# A nanobody against a putative RNA polymerase sigma factor

The starting design is a nanobody that lies across a largely helical surface of a putative RNA polymerase sigma factor from the Terrabacteria group. All structures and binding effects here are computed rather than measured, and may be mistaken.

Target sequence: MDIEHLVSKAKLGDKNSLEMILKEFTPTIIKLSSCVYLSSYNMEDLIQEGYLYLFNIIKKYNPKKSKFKTYANISLKNNYNYLIRQNVKYHGELSYNKEINLDKDEMNYFLKDNFNIEDIFIKKALYKSLKSLDKKEFNILIHYYFKDGSLKDFSIKNNMSYYNCIKLKNTALYNLKEKFERVV

Starting nanobody: QVQLVESGGGLVQAGGSLRLSCAASGFTLSGNSAAWYRQAPGKEREWVAAILGYSNPQRYADSVKGRFTISRDNAKNTVYLQMNSLKPEDTAVYYCNVLRIGSGLLPKLYWGQGTQVTVSA

Predicted complex (target, then binder):
Amino acid sequence: MDIEHLVSKAKLGDKNSLEMILKEFTPTIIKLSSCVYLSSYNMEDLIQEGYLYLFNIIKKYNPKKSKFKTYANISLKNNYNYLIRQNVKYHGELSYNKEINLDKDEMNYFLKDNFNIEDIFIKKALYKSLKSLDKKEFNILIHYYFKDGSLKDFSIKNNMSYYNCIKLKNTALYNLKEKFERVV
Amino acid sequence: QVQLVESGGGLVQAGGSLRLSCAASGFTLSGNSAAWYRQAPGKEREWVAAILGYSNPQRYADSVKGRFTISRDNAKNTVYLQMNSLKPEDTAVYYCNVLRIGSGLLPKLYWGQGTQVTVSA
């Protein structure tokens, strides 16, 4: 399959060529989507972002500068990084997301890595469930389980009794479990 | 059977307005991405606007920003394109497109038949 020929036909409105281009980049879009954690987007939303963006760059593609595959891979990466920046800046997302900083050769290697789609969905569901918790519940779980902080330290920092911190943590774990079971 | 039917096109003078509709049947629009494209005779197909699945963010081509508004009514299973301040350059056949994610996370595209918009000077 000659991707350059498909792009030429897609620019002229050939619907089958457009769909074939999207299918060619499905592994790339899945892999890049797996690196993005945004509470308002599930995995399918992130994949849809990739496909929509790929639609829109076909017109902008210049064959004199590079091959379409190289152009599209880098452009998709940059679009996912843009999506991260916009959601962190305006929506208070955690800095858990790291931008994808890979050059051309590193991108080719990255895209060849195997991945487990089920693990990707589980991780995204967990992140979404954490972000849906009440702010105090989220904070105590992050403090205790992710930052290795003590409940005594949390009680001092938040002007709470130690007993109330235990209650808050147990409530947060219960609510996390309930929200996660609803998602999966 | 999946079907997309556009309507609301016609002849309008420059500066006028039109509202295009895309009614979907055979599947639910909620959770899927919908978009409008246009193609003038002898020109490449051009993306105009999109509305994404669950969070409903809207995207617009620079040429239509501030003049066109995409929206969706899930109860009517319909996507709309409100076109204001129309210019002769907006003359084209407008196509509704839906992107669905199928098995294996593979894309499937559905297109409508198109509706003609003609903007006279």

Numbering is sequential along each chain, with no antibody scheme. The nanobody's CDR3 rests on a partly hydrophobic patch that includes target Leu22, Ile30, Ile47 and Tyr51. CDR1 hydrogen-bonds to target Gln48, CDR2 faces the acidic target Asp45 and Glu49, and framework aromatics add packing nearby.

Every mutation is in the nanobody. Each mutant is made from, and compared with, the working design, meaning the best so far.

## p.Leu52Asp + p.Tyr54Asn

Q: What happens with two smaller, polar side chains in CDR2?

A: Predicted affinity falls steeply. Binder Leu52 packs against target Glu49, whereas aspartate puts a negative charge near both Glu49 and Asp45, where repulsion is likely. Asn54 only grazes target Asn42, giving up the tyrosine's packing on Asn42 and Asp45. CDR3 loses some packing too.

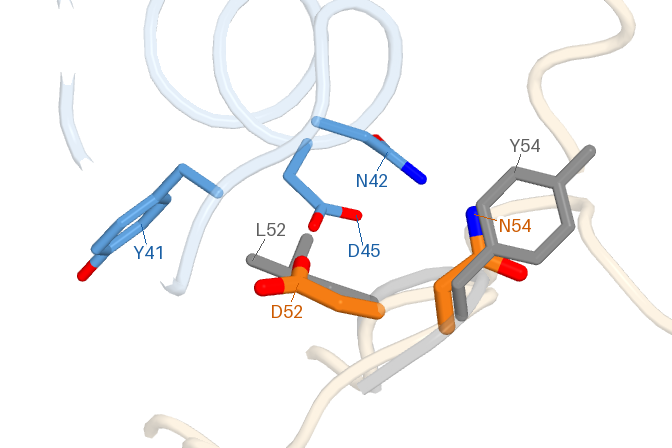
Mutant p.Leu52Asp + p.Tyr54Asn near target Tyr41, Asn42 and Asp45, with the old binder overlaid on the new pose (old side chains gray, new orange, target blue). Each close-up shows one of several predicted models, with close polar atoms joined by dashes; the description keeps to bonds found in a majority of the models.

## p.Gly31Ala + p.Tyr54Thr

Q: How does a methyl group in CDR1 fare alongside threonine in CDR2?

A: The mutant comes out behind in the prediction. The backbone hydrogen bond from binder Gly31 to target Gln48 disappears, and Thr54 only brushes target Asp45 and Lys128. Binder Lys108 also loses its salt bridge to target Glu19. Either mutation could be responsible.

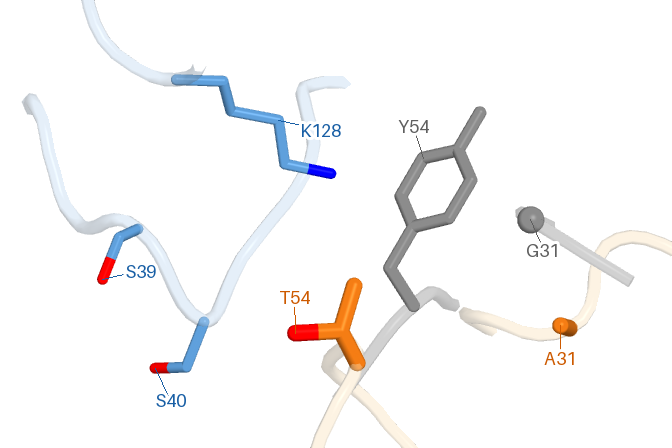
Mutant p.Gly31Ala + p.Tyr54Thr near target Ser39, Ser40 and Lys128, with the old binder overlaid on the new pose.

## p.Ser33Asn + p.Leu105Val

Q: What if a CDR1 side chain grows while one in CDR3 shrinks?

A: Predicted affinity drops sharply, and no reliable pose emerges. In the working design, Ser33 sits against target Gln48 and hydrogen-bonds to it, while Leu105 reaches target Ile30, Ile47 and Phe121. Asparagine may crowd the first site, or valine may underfill the second.

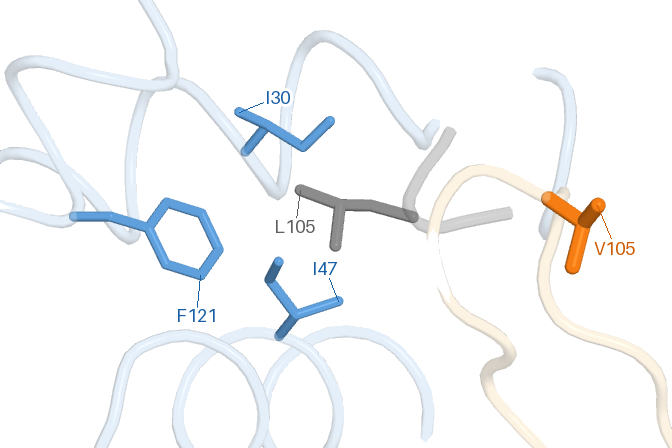
Mutation p.Leu105Val, laid onto the earlier design's pose, beside target Ile30, Ile47 and Phe121.

## p.Leu52Arg + p.Leu109Pro

Q: Can arginine and proline stand in for leucines in CDR2 and CDR3?

A: This mutant lands far behind in the prediction, with its placement uncertain. Arginine might complement target Glu49, but it is much longer than leucine. Proline restricts the backbone and probably cannot reproduce binder Leu109's packing on target Leu18, Glu19, Leu22 and Phe55.

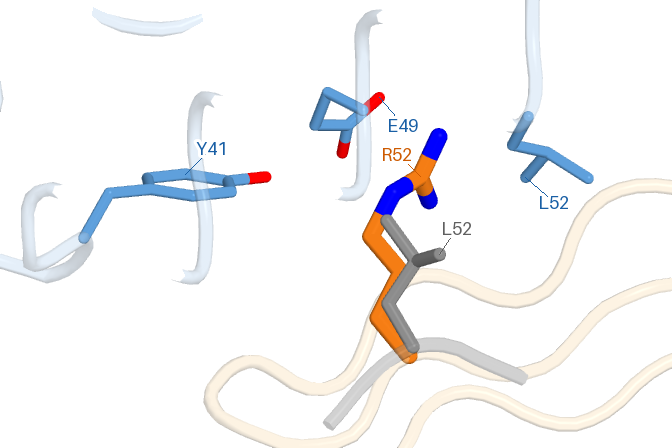
Mutation p.Leu52Arg, laid onto the earlier design's pose, beside target Tyr41, Glu49 and Leu52.

## p.Leu106Phe + p.Pro107Arg

Q: What do two larger side chains do in the middle of CDR3?

A: There is a large fall in predicted affinity, and the complex cannot be modelled with confidence. In the working design, Leu106 rests on target Thr26, and Pro107 on target Leu22, Lys23 and Tyr51. Arginine would replace a rigid ring with a flexible positive charge near Lys23, a plausible but unproven cause.

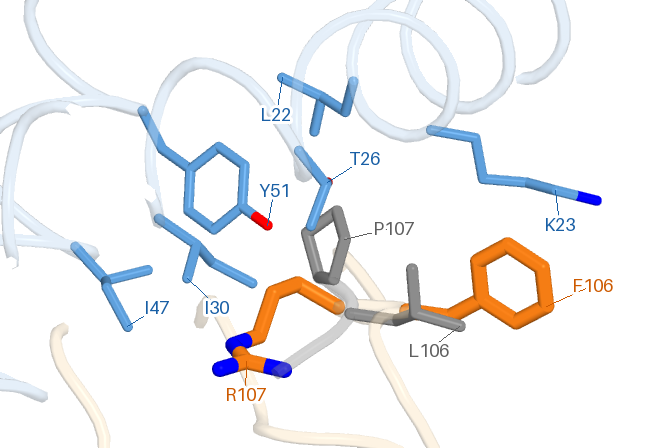
Mutant p.Leu106Phe + p.Pro107Arg with target Leu22, Lys23, Thr26 and Tyr51.

## p.Leu106Gly + p.Pro107Thr

Q: And with glycine and threonine at the same positions?

A: The prediction puts this mutant far behind. Binder Gly106 makes no lasting contact, and Thr107 packs and hydrogen-bonds with target Tyr51 but leaves Leu22 and Lys23. The pose shifts, and binder Leu109 loses target Leu18 and Glu19. The original leucine and proline may together hold the loop in shape.

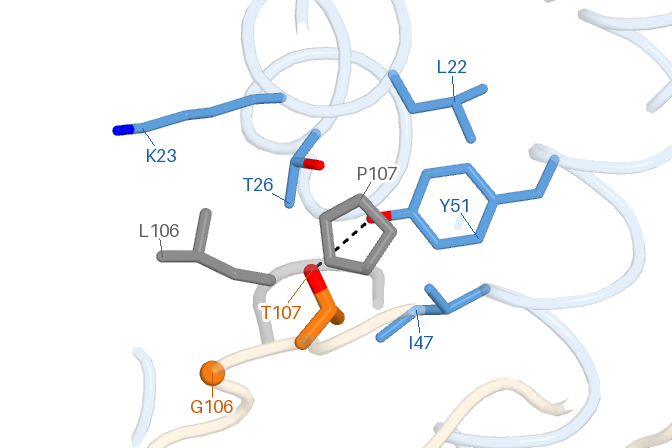
Mutant p.Leu106Gly + p.Pro107Thr with target Leu22, Lys23, Thr26 and Tyr51.

## p.Leu52Ala + p.Tyr54Ser

Q: What follows from trimming CDR2 without adding charge?

A: Predicted affinity falls. Binder Ala52 scarcely reaches target Asp45, Ser54 has no stable contact, and the nanobody shifts, shedding CDR3 packing on target Leu22, Thr26 and Ile47. The loss is milder than with aspartate and asparagine, which suggests that lost bulk and added negative charge each carry a cost.

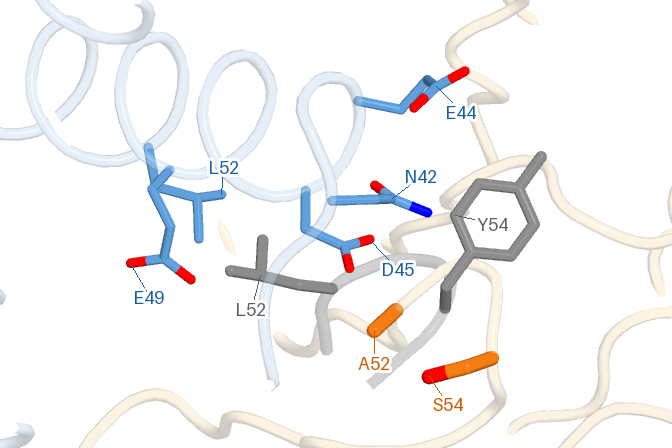
Mutant p.Leu52Ala + p.Tyr54Ser with target Asn42, Asp45 and Glu49.

## p.Leu105Tyr + p.Lys108Ser

Q: How does CDR3 respond to gaining a ring and losing a charge?

A: Predicted affinity rises, and this becomes the working design. Binder Tyr105 keeps the packing on target Ile30 and Ile47 and the backbone hydrogen bond to Tyr51, while trading Phe121 for Met43 and Glu44. Ser108 gives up the salt bridge to target Glu19, but binder Leu109 gains a backbone hydrogen bond there. The broader ring may help, and the salt bridge appears dispensable.

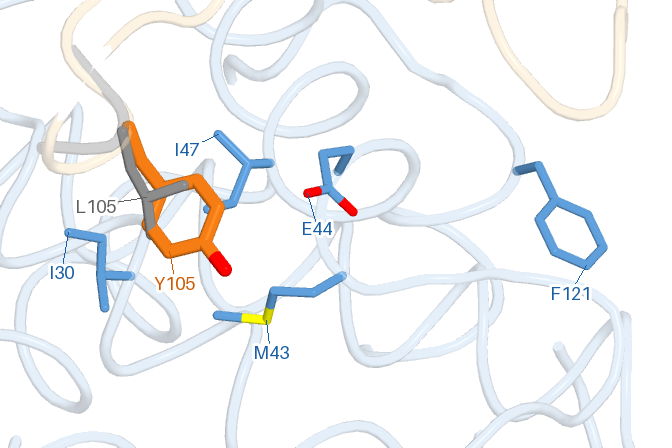
Mutation p.Leu105Tyr among target Ile30, Met43, Glu44, Ile47 and Phe121.

## p.Tyr54Phe + p.Gly104Asn

Q: What comes of removing a CDR2 hydroxyl and adding a CDR3 amide?

A: Predicted affinity holds level, so the working design stays. Binder Phe54 packs on target Glu44 instead of Asn42 and Asp45, and keeps a backbone hydrogen bond to Asp45. Asn104, like glycine, only skims target Thr26 and Ile30.

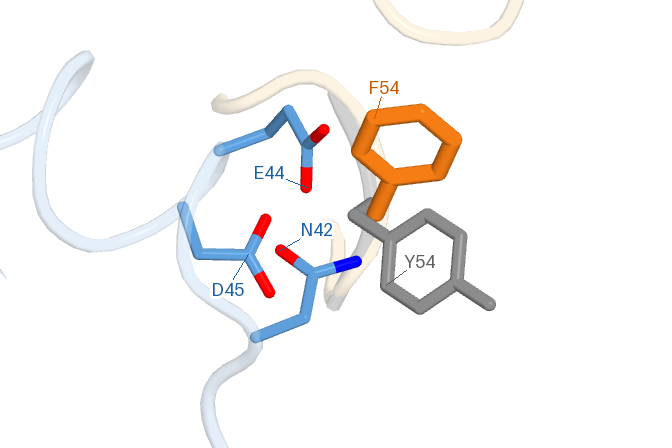
Mutation p.Tyr54Phe beside target Asn42, Glu44 and Asp45.

## p.Tyr54Gln + p.Ser55Asp

Q: What about an amide and an acid side by side in CDR2?

A: The two designs are about even in the prediction, and neither mutation is kept. Binder Gln54 has only slight contact with target Asn42 and Asp45, and Asp55 loses the serine's hydrogen bond to Asp45. The contacts do not explain why this costs so little.

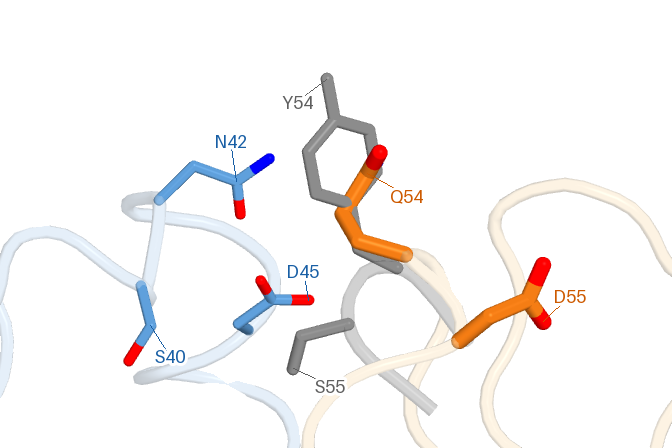
Mutant p.Tyr54Gln + p.Ser55Asp with target Ser40, Asn42 and Asp45.

## p.Ile101Leu + p.Ser108Tyr

Q: What happens when one CDR3 side chain changes its branching and another turns aromatic?

A: The mutant comes out ahead in the prediction, and both mutations carry forward. Binder Leu101 retains target Ile47 and Gln48 and adds Glu44 and Tyr51. Tyr108 packs on target Lys23, whose long hydrocarbon stem suits a ring, whereas serine hardly met Glu19. Either gain in packing could explain the result.

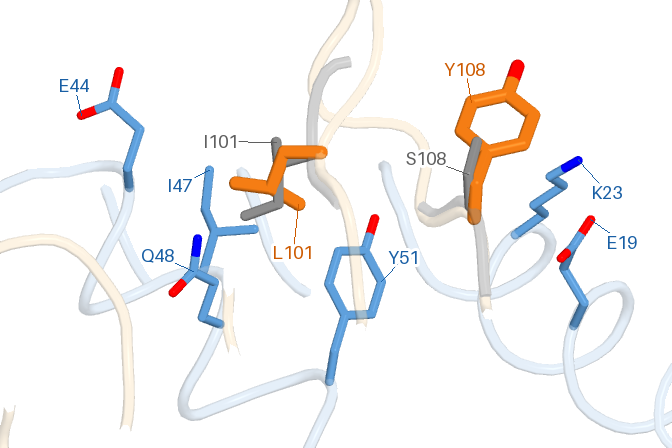
Mutant p.Ile101Leu + p.Ser108Tyr with target Lys23, Glu44, Ile47, Gln48 and Tyr51.

## p.Gly31Asn + p.Gly53His

Q: What if glycines in CDR1 and CDR2 receive polar side chains?

A: Predicted affinity declines. Both binder glycines hydrogen-bond to target Gln48 through their backbones, and both bonds are lost. His53 bonds to target Asp45 instead, which apparently does not compensate.

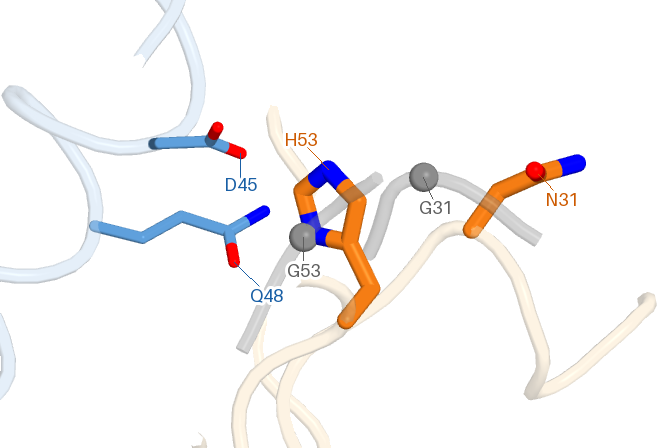
Mutant p.Gly31Asn + p.Gly53His beside target Asp45 and Gln48.

## p.Arg59Ala + p.Leu109Asp

Q: How does the design take losing a positive charge in CDR2 and gaining a negative one in CDR3?

A: It falls far behind in the prediction. Binder Ala59 loses the arginine's salt bridge to target Glu49 and hydrogen bond to Tyr41. Asp109 abandons the packing on target Leu18, Glu19 and Leu22 and sits near Glu19's like charge. Both changes look costly, though their shares are unknown.

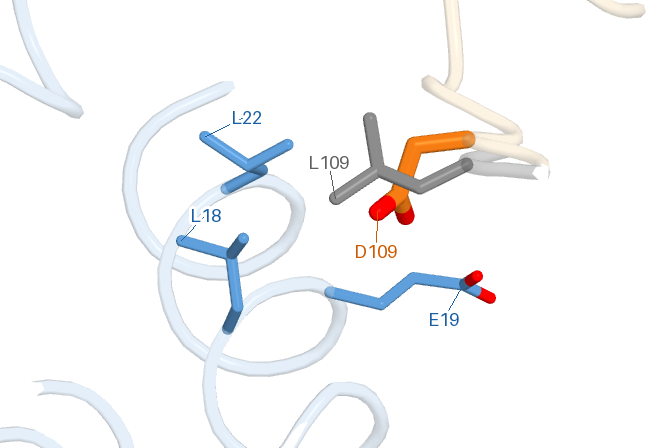
Mutation p.Leu109Asp beside target Leu18, Glu19 and Leu22.

## p.Ser33Ala + p.Asn56Gly

Q: What is the effect of paring back polar side chains in CDR1 and CDR2?

A: Predicted affinity rises, giving a new working design. Binder Ala33 still packs on target Gln48, without serine's hydrogen bond. Gly56 lightly meets target Ser40 and Tyr41, where asparagine had no lasting contact. Binder Leu52 moves from target Glu49 onto Tyr41, Asp45 and Gln48, so the smaller residues may let CDR2 settle more snugly.

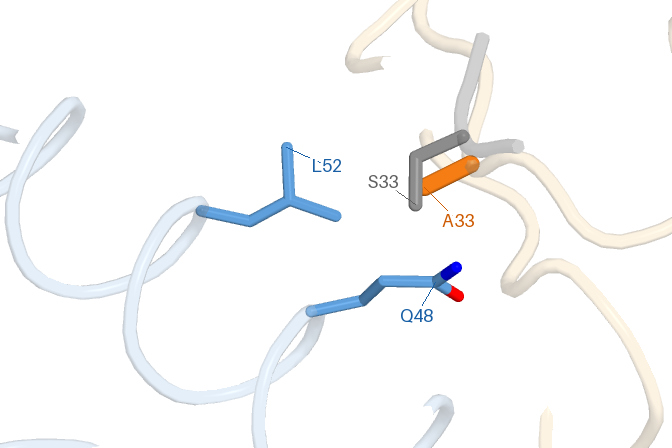
Mutation p.Ser33Ala beside target Gln48 and Leu52.

## p.Tyr54Gly + p.Tyr105Phe

Q: What if one tyrosine loses its whole side chain and another just its hydroxyl?

A: Predicted affinity is essentially unchanged, and the working design stands. Binder Gly54 loses the ring's packing but keeps the backbone hydrogen bond to target Asp45, while Gly56 gains backbone bonds to target Ser40 and Asp45. Phe105 still covers target Ile30, Glu44 and Ile47, though not Met43 or Phe121. Tyr54 thus looks replaceable here, hinting that its partner mutations drove the earlier losses.

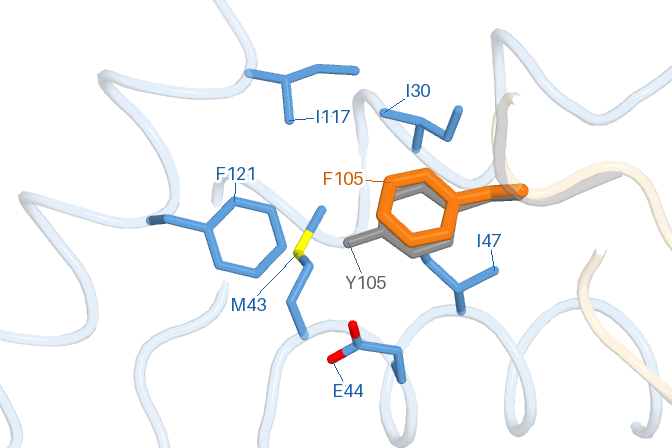
Mutation p.Tyr105Phe among target Ile30, Met43, Glu44, Ile47 and Phe121.

## p.Gly31Thr + p.Ser55Lys

Q: How do threonine in CDR1 and lysine in CDR2 fare?

A: The prediction is roughly a tie, so neither is kept. Binder Thr31 preserves the backbone hydrogen bond to target Gln48, showing that this bond does not require glycine. Lys55 trades serine's side-chain hydrogen bonds to target Ser40 and Asp45 for one to the Ser39 backbone, plus packing on Ser40 and Tyr41.

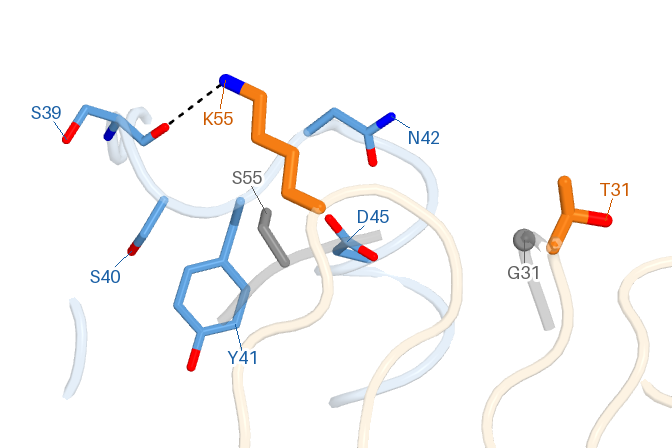
Mutant p.Gly31Thr + p.Ser55Lys with target Ser39, Ser40, Tyr41 and Asp45.

## What this target wants from a binder

The best design carries p.Ser33Ala + p.Asn56Gly + p.Ile101Leu + p.Leu105Tyr + p.Lys108Tyr. It comes out far ahead of the start in predicted affinity, with a confidently modelled interface.

Final nanobody: QVQLVESGGGLVQAGGSLRLSCAASGFTLSGNAAAWYRQAPGKEREWVAAILGYSGPQRYADSVKGRFTISRDNAKNTVYLQMNSLKPEDTAVYYCNVLRLGSGYLPYLYWGQGTQVTVSA

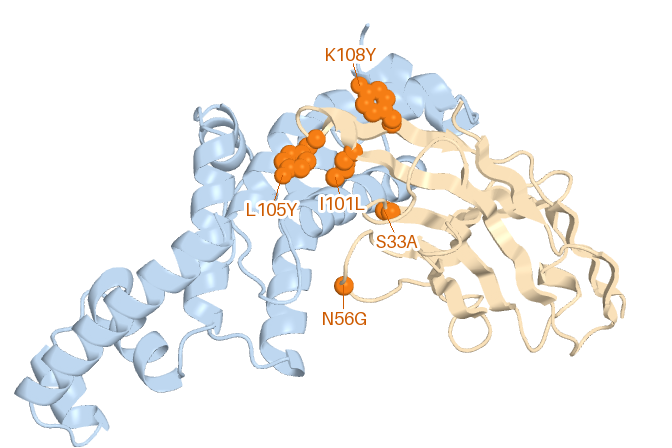
The whole final complex, with the target pale blue, the binder pale orange and side chains that differ from the start as orange spheres.

Because the mutations come in pairs, each single preference is an inference. In CDR3, the predictions favor broad nonpolar packing: Leu101 against target Ile47 and Tyr51, an aromatic at 105 over target Ile30 and Ile47, an intact Leu106 and Pro107, Tyr108 on target Lys23, and Leu109 on target Leu18 and Leu22.

In CDR1 and CDR2, they favor backbone hydrogen bonds from binder positions 31 and 53 to target Gln48, small residues at 33 and 56, leucine at 52, and Arg59 paired with target Glu49. Binder positions 54, 55 and 104 appear tolerant.

The predictions disfavor acids at binder positions 52 and 109, close to target carboxylates, and shortening the side chains at 52, 105, 106 and 109. A salt bridge or side-chain hydrogen bond can be given up, as at binder positions 108 and 33, when the surrounding packing holds.